# A Helical Minibinder Against a DUF1398 Domain-Containing Protein

The target is a DUF1398 domain-containing protein from Alphaproteobacteria, and the binder is a 68-residue helical minibinder. The chosen site poses a mixed chemical problem. Much of it is greasy: aliphatic, aromatic and proline side chains that would rather be covered than face water. Scattered among them are charged and polar groups, along with stretches of backbone that can still form hydrogen bonds. A binder has to cover the first kind of surface without leaving the second kind unsatisfied.

Every structure and every effect described here comes from computation; nothing was measured at the bench.

Target sequence: MNEDFRLTAQNCMQAAHSGALSFPEIVGTLMQAGFEGYTVDFRCGEVTYYHSSGAIARFADALGEGKVAENFGVEEIRAAIAEAQALLPGYTYAGFCQKVRSAGCAAYHVSIVGRRAVYFGKTGECHVEYFPQQG

Starting binder sequence: SSKEERLLSNIDFVLTENLEWIAKRSKVLREQLKKQGYSEKTVREIVSSFIKSKMDFTMKIVEKMIKQ

In silico complex, binder last:
Amino acid sequence: MNEDFRLTAQNCMQAAHSGALSFPEIVGTLMQAGFEGYTVDFRCGEVTYYHSSGAIARFADALGEGKVAENFGVEEIRAAIAEAQALLPGYTYAGFCQKVRSAGCAAYHVSIVGRRAVYFGKTGECHVEYFPQQG
Amino acid sequence: SSKEERLLSNIDFVLTENLEWIAKRSKVLREQLKKQGYSEKTVREIVSSFIKSKMDFTMKIVEKMIKQ
């Protein structure tokens, strides 16, 4: 609603990049602050946060920007997600972005409302990852 | 009410997911510290402080949700 939602989104983005906050901590923070979700776009290098009031916060995301493969590889995207969830040694957000881009992911949207993340390719193909305990 | 049910569902998500993540991360942290040669007492102190800090963060989110 006001400037505070923008600061919240910026802090969440920075925490995701540095690893200071886990994914559940980020989602919980955004959820409490009234956010509906956010989209990471790898081709234009931007992250867009959507608030339930209709307000939007958009930031440059240089860590995300990069070449996106033409073909959509669902299994490679699933592997990158599983690696992040397992907290494997050497995991970084930048590395995750590189792997999914190399697998053909052009963007992904985290829907807090729908409790899922949707990964999209240039082909129009998508992969849905539900949050745990999706009822 | 459905508003109250949504609030409880959101609180449940935050508590459940953050606690699981804290547990997993604290285990990784403990193993890393032991490999670095820290004493058992020092490892316990560092891991306990980490858990307390993350638990406090989690509860602040829940408290803010309740106040809404």

On the target, the site centers on a helix carrying F23, P24, E25, V27, G28, M31 and Q32. Around it lie the loop residues A20 to S22, the L87–P89 stretch, the F131–P132 stretch with nearby Q134, and R115 on a strand. The starting binder meets this surface with two helices. Helix 1 contributes S9, N10, F13, E17, N18, W21, K24 and R25, while helix 2 contributes K54, F57, I61, K64 and M65.

Each variant below is compared with the best design so far, which at the outset is the starting design.

## 1. T to D at position 16

The first mutation is T to D at position 16, on binder helix 1. Its predicted effect is positive, so D16 is kept. The old threonine has no lasting contact with the target, and the new aspartate only grazes target Q134. Elsewhere, the side chain of binder N18 gains a hydrogen bond to the backbone of target P24. That extra bond may contribute, but the contacts at position 16 itself are too slight to explain the gain.

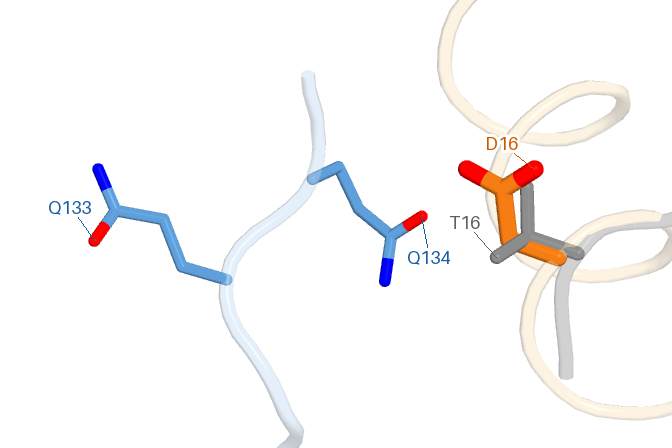
Close-up of T to D at binder position 16, with the old side chain in gray, the new one in orange and target residues Q133 and Q134 in blue. Dashes in these pictures mark polar contacts in a single prediction; the text goes by what most predictions agree on, which may be fewer bonds.

## 2. K to G at position 54

This variant changes K to G at position 54, on binder helix 2. The predicted effect is strongly negative, and K54 stays. The lysine lies against target E25, forms a salt bridge with it, and hydrogen-bonds to the backbone of target A20. Glycine has no side chain to do any of this, and the bond from binder N18 to the backbone of P24 disappears too. The likeliest reason is the loss of a positive charge facing an acidic target residue.

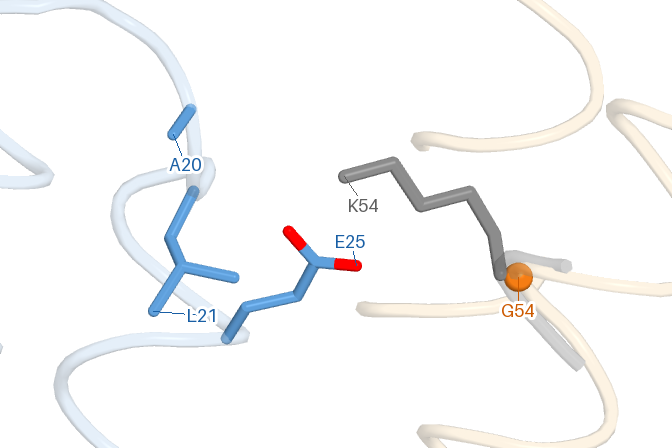
Close-up of K to G at binder position 54, with target residues A20, L21 and E25.

## 3. M to A at position 65

Next comes M to A at position 65, near the end of binder helix 2. The predicted effect is again strongly negative, and the methionine remains. M65 rests against target M31 and Q32, covering part of the target helix with a long, flexible, nonpolar side chain. For the alanine version, the model gives no reliable placement, so its contacts can't be read. A plausible inference is that alanine is too small to fill the space methionine occupies.

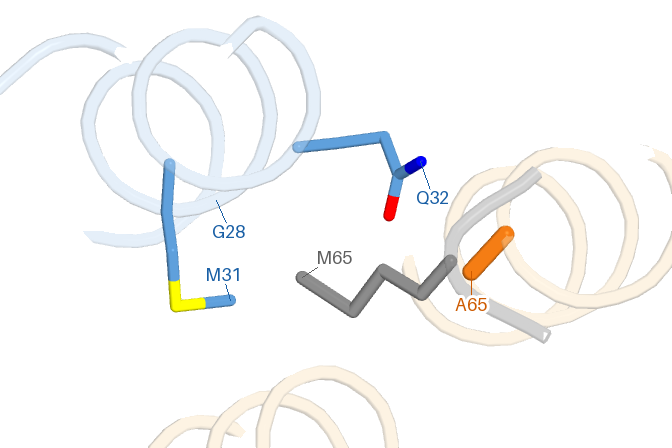
Close-up of M to A at binder position 65, with target residues G28, M31 and Q32.

## 4. E to Y at position 17

Here the mutation is E to Y at position 17, in the middle of binder helix 1. Its predicted effect is positive, and Y17 joins D16 in the best design so far. The glutamate touches target P24 and P132 and hydrogen-bonds to target Q134. Tyrosine gives up that bond but reaches F23, P24, F131 and P132. An aromatic ring probably suits this cluster of aromatic and proline residues better than a charged group does.

There are changes farther away as well. The backbone of binder S9 gains a hydrogen bond to target R115, while K54 loses its bond to the backbone of A20.

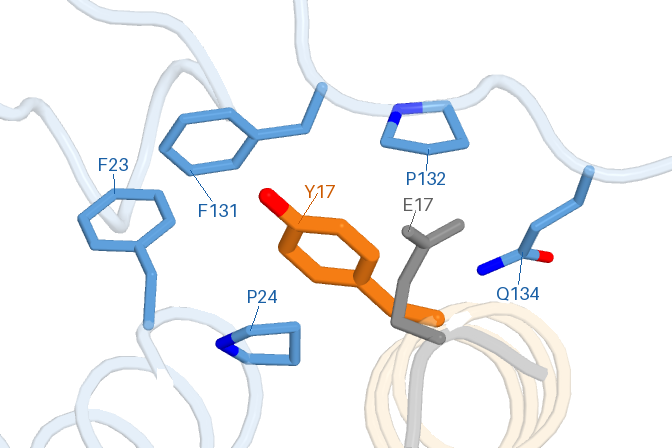
Close-up of E to Y at binder position 17, with target residues F23, P24, F131, P132 and Q134.

## 5. S to D at position 9

At position 9, near the start of binder helix 1, S changes to D. The predicted effect is neutral, and the best design so far keeps its serine. S9 bonds to target R115 twice, once through its backbone and once through its side chain. Aspartate replaces both hydrogen bonds with a salt bridge to the same arginine. The opposite charges are a sensible match, but they seem only to make up for what is lost.

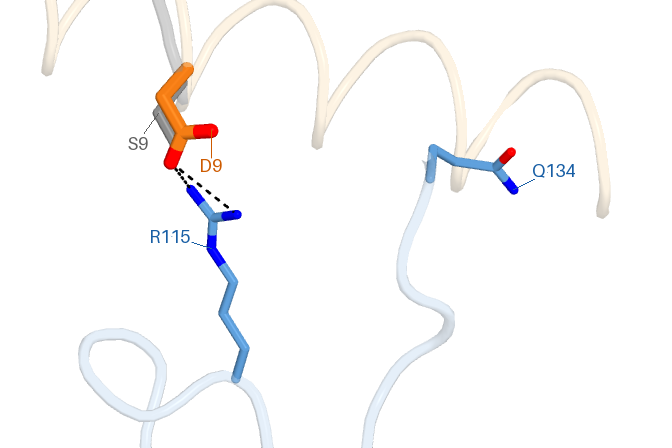
Close-up of S to D at binder position 9, with target residues R115 and Q134.

## 6. R to K at position 25

Position 25, on binder helix 1, changes from R to K. The predicted effect is positive, and K25 is carried forward. Arginine lies against target L87. Lysine does the same and adds a side-chain hydrogen bond to the L87 backbone. Farther along the helix, binder V28 now meets target L88 and binder Q32 meets target P89. Both side chains are positively charged, so charge alone doesn't separate them; the new contacts along this loop may account for the difference.

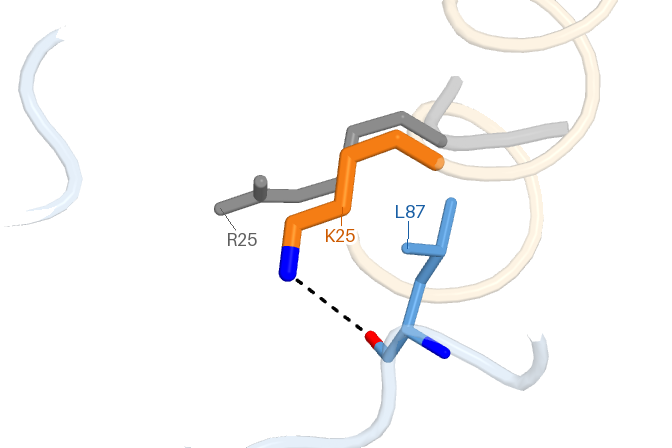
Close-up of R to K at binder position 25, with target residue L87.

## 7. N to R at position 10

This variant carries N to R at position 10, on binder helix 1. It brings no clear change in predicted effect, so N10 stays. The asparagine sits against target M31 and hydrogen-bonds to target R115. Arginine still covers M31 and bonds to its backbone, but the link to R115 is gone, as is the one from the backbone of S9. One likely reading is a trade: a second positive charge is a poor partner for R115, yet the longer side chain finds a bond elsewhere.

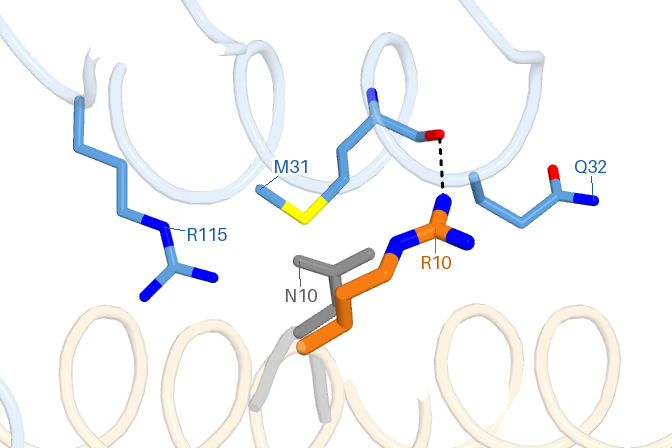
Close-up of N to R at binder position 10, with target residues M31, Q32 and R115.

## 8. E to D at position 40

The mutation is E to D at position 40, on binder helix 2. The predicted effect is neutral, and E40 is retained. Neither side chain makes a lasting contact with the target. The swap keeps the negative charge and shortens the side chain slightly, so a small effect is unsurprising.

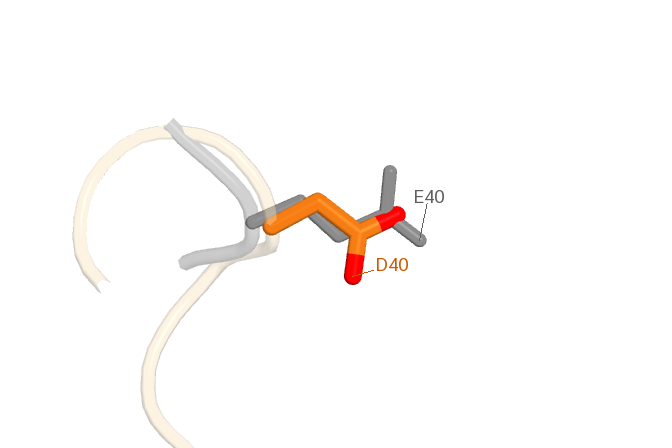
Close-up of E to D at binder position 40, where no target residue is close enough to be drawn.

## 9. E to D at position 63

The same exchange, E to D, is made at position 63, also on helix 2. Once more the predicted effect is about nil, and the glutamate stays in place. This position has no lasting target contact before or after the mutation. With the charge preserved and no partner nearby, the interface has little reason to respond.

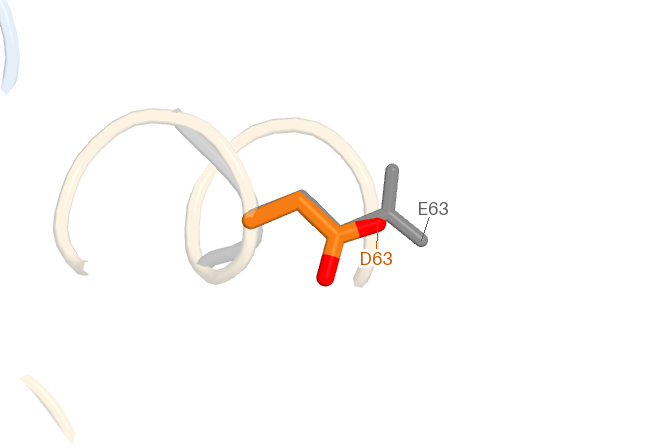
Close-up of E to D at binder position 63, where no target residue is close enough to be drawn.

## 10. I to L at position 61

Binder position 61, on helix 2, goes from I to L. The predicted effect is neutral, and I61 is kept. Isoleucine touches target G28 and Q32; leucine touches G28 and T29 instead. Nearby, binder M65 loses its contact with target M31. The two side chains are similar in size and equally nonpolar, which probably explains why the variant holds level despite these shifts.

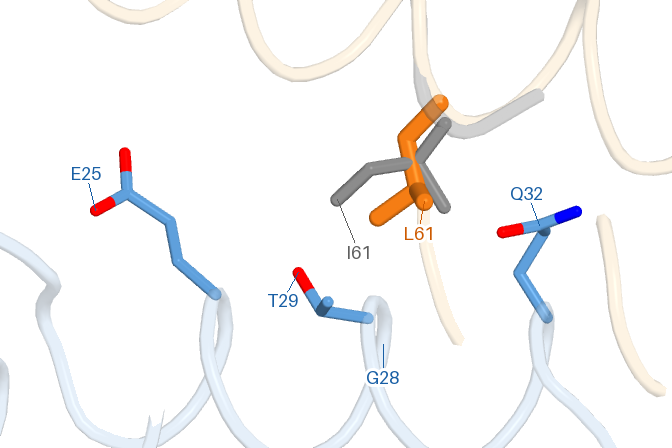
Close-up of I to L at binder position 61, with target residues E25, G28, T29 and Q32.

## 11. D to T at position 16

This variant returns position 16 to its original residue, D to T, now alongside Y17 and K25. The predicted effect is neutral, and D16 remains. Aspartate lies against target Q134, and threonine has no lasting contact. The loss of that contact costs nothing clear, so the benefit seen when D16 was first introduced may depend on the rest of the sequence. The contacts don't settle the matter.

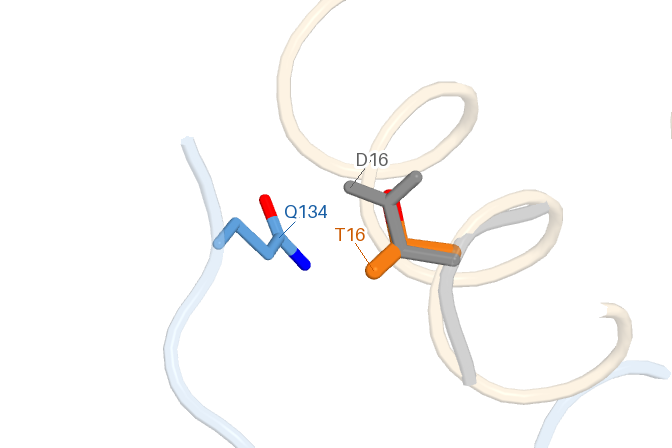
Close-up of D to T at binder position 16, with target residue Q134.

## 12. K to E at position 25

At position 25, K now changes to E. There is no clear change in predicted effect, and the best design so far keeps K25. Glutamate still rests against target L87 but loses the hydrogen bond to its backbone. Three neighboring contacts also vanish: K24 with L87, V28 with L88, and Q32 with P89. Binder W21 gains one with target Q85. Since so many losses leave the prediction level, none of these loop contacts looks essential by itself.

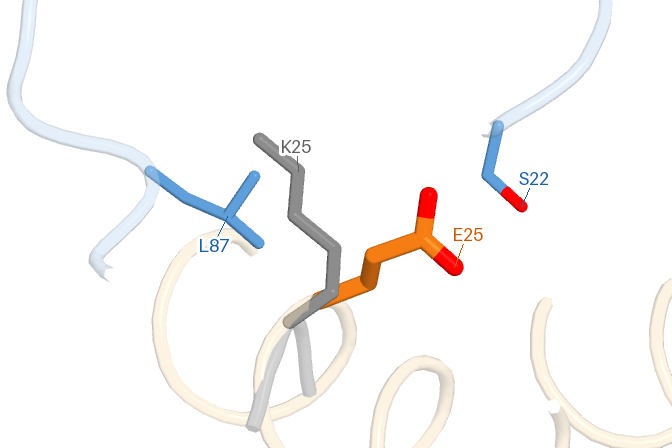
Close-up of K to E at binder position 25, with target residues S22 and L87.

## 13. F to Y at position 57

The mutation here is F to Y at position 57, on binder helix 2. Its predicted effect is neutral, and F57 stays. Both rings lie against target L21 and E25. Tyrosine's hydroxyl adds a hydrogen bond to target T29, while the backbone bond from binder S9 to R115 is lost. The shared aromatic ring is probably what matters most, with the polar gain offset or simply small.

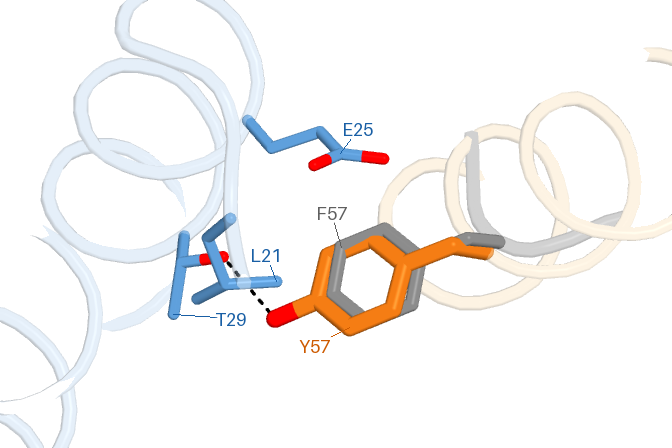
Close-up of F to Y at binder position 57, with target residues L21, E25 and T29.

## 14. Y to W at position 17

Position 17 is revisited with Y to W. The predicted effect is neutral, so Y17 remains. Tryptophan keeps all of tyrosine's contacts, with F23, P24, F131 and P132 of the target, and adds V27. Meanwhile, K25 loses its hydrogen bond to the L87 backbone and V28 its contact with L88. Either large aromatic side chain appears to suit this greasy patch, and the extra size brings no clear advantage.

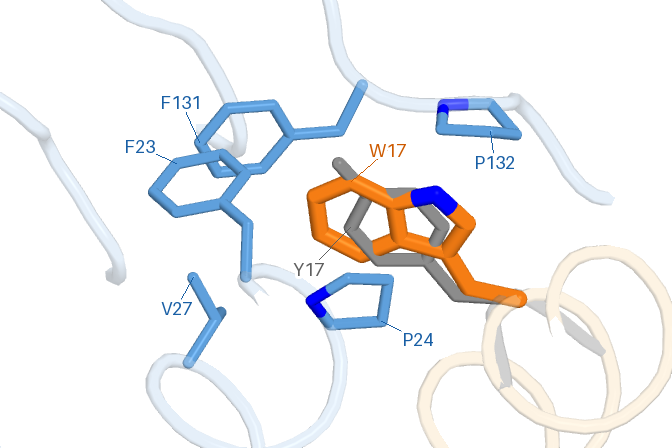
Close-up of Y to W at binder position 17, with target residues F23, P24, V27, F131 and P132.

## 15. K to F at position 25

Another variant at position 25 changes K to F. The predicted effect is negative, and K25 is retained. Phenylalanine still covers target L87 but can't hydrogen-bond to its backbone, and the V28–L88 and Q32–P89 contacts disappear. Glutamate loses those same contacts without a clear penalty, so they can't be the whole explanation. A better guess is that this position favors a charged side chain over a greasy ring.

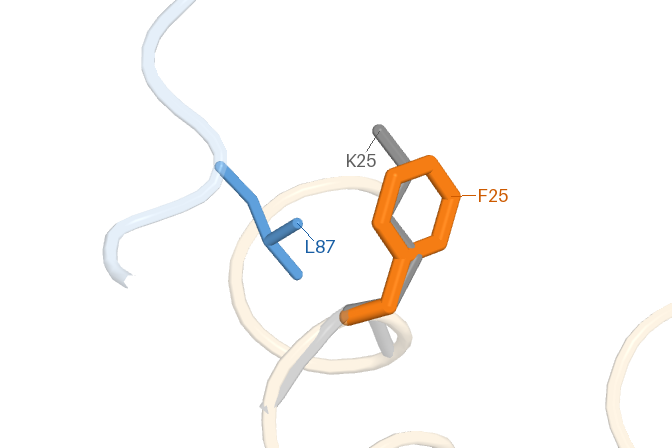
Close-up of K to F at binder position 25, with target residue L87.

## 16. N to G at position 18

On binder helix 1, N changes to G at position 18. The predicted effect is negative, and N18 stays. The asparagine side chain hydrogen-bonds to the backbone of target P24 and E25 and also lies against P24. Glycine keeps only a glancing contact with P24. K25's bond to the L87 backbone and V28's contact with L88 are lost as well. The simplest inference is that a polar side chain is needed here to satisfy the exposed target backbone.

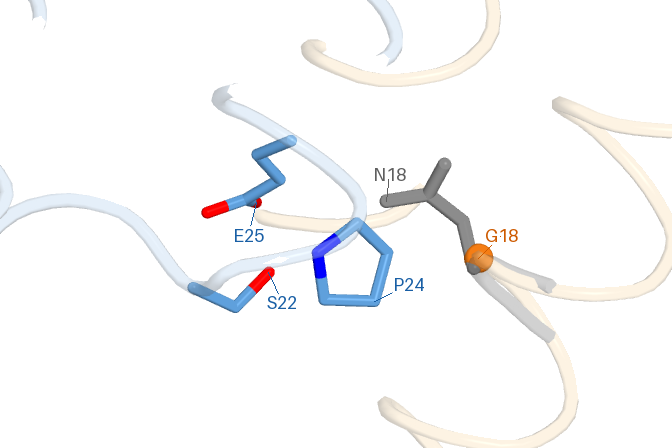
Close-up of N to G at binder position 18, with target residues S22, P24 and E25.

## 17. F to D at position 13

This mutation is F to D at position 13, on binder helix 1. The predicted effect is strongly negative, and F13 remains. Phenylalanine reaches target V27, M31, R115 and F131. Aspartate forms a salt bridge with R115 but abandons the other three, and both hydrogen bonds from S9 to R115 go too. Binder V14 picks up a contact with M31. One ionic pair probably can't repay the loss of so much nonpolar cover.

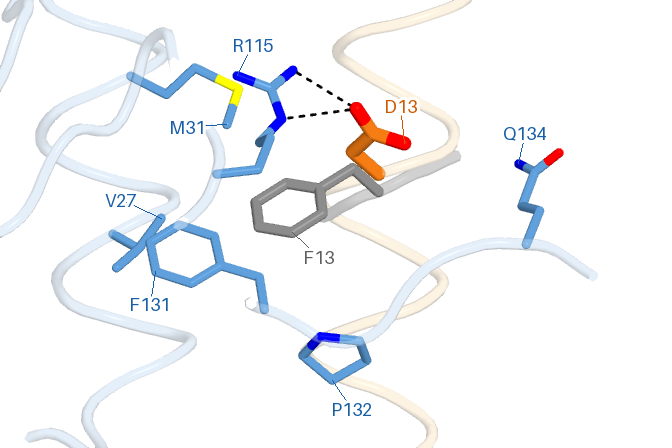
Close-up of F to D at binder position 13, with target residues V27, M31, R115, F131, P132 and Q134.

## 18. F to L at position 13

Position 13 is tested again, this time with F to L. The predicted effect is negative, though less severely than with aspartate, and the phenylalanine is kept. Leucine holds on to target M31, R115 and F131 but loses V27. K25's bond to the L87 backbone and V28's contact with L88 also drop out. Leucine is nonpolar but smaller and not aromatic, so it likely fills this spot less completely.

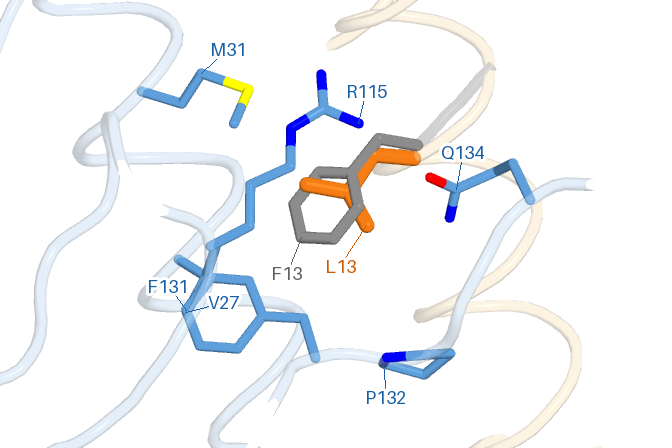
Close-up of F to L at binder position 13, with target residues V27, M31, R115, F131, P132 and Q134.

## The final design

The overall best is the variant from trial 6, which carries D16, Y17 and K25. Compared with the starting design, its predicted effect is strongly positive, and the model is confident about the interface. Whether it binds in reality remains unknown.

Final binder sequence: SSKEERLLSNIDFVLDYNLEWIAKKSKVLREQLKKQGYSEKTVREIVSSFIKSKMDFTMKIVEKMIKQ

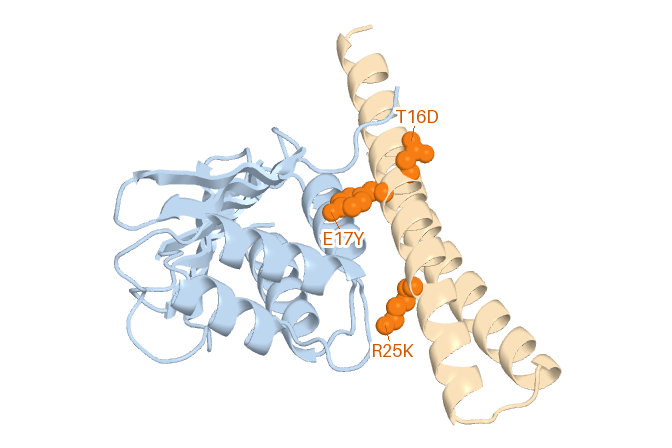
The whole final complex, with the target in pale blue, the binder in pale orange and the side chains that differ from the start as orange spheres.

## What this target wants from a binder

The predictions favor a binder whose first helix presents large aromatic side chains to the greasy center of the site. Position 13 wants phenylalanine: leucine is predicted to be weaker and aspartate much weaker. Position 17 favors tyrosine or tryptophan over glutamate, against F23, P24, F131 and P132 of the target.

Polar groups matter where the target offers them a partner. At position 18, asparagine serves the backbone of target P24 and E25, and glycine is predicted to be worse. At position 54, a lysine facing target E25 is strongly favored over glycine. Its bond to the A20 backbone seems less important, because the design improves in prediction even as that bond is lost. Near target R115, positions 9 and 10 tolerate different polar or charged side chains.

On helix 2, position 65 needs more bulk than alanine provides, and methionine serves well. Position 61 accepts either isoleucine or leucine, and position 57 either phenylalanine or tyrosine. Position 25, beside target L87, favors lysine over arginine or phenylalanine, but glutamate does about as well as lysine. The value of aspartate at position 16 is uncertain, since it helps in one background and makes no clear difference in another. Positions 40 and 63 make no target contact, and shortening their acidic side chains changes little.

What to avoid, then, is stripping side chains from positions 18, 54 and 65, or trading the aromatic ring at position 13 for a charge, even one that finds a partner in R115.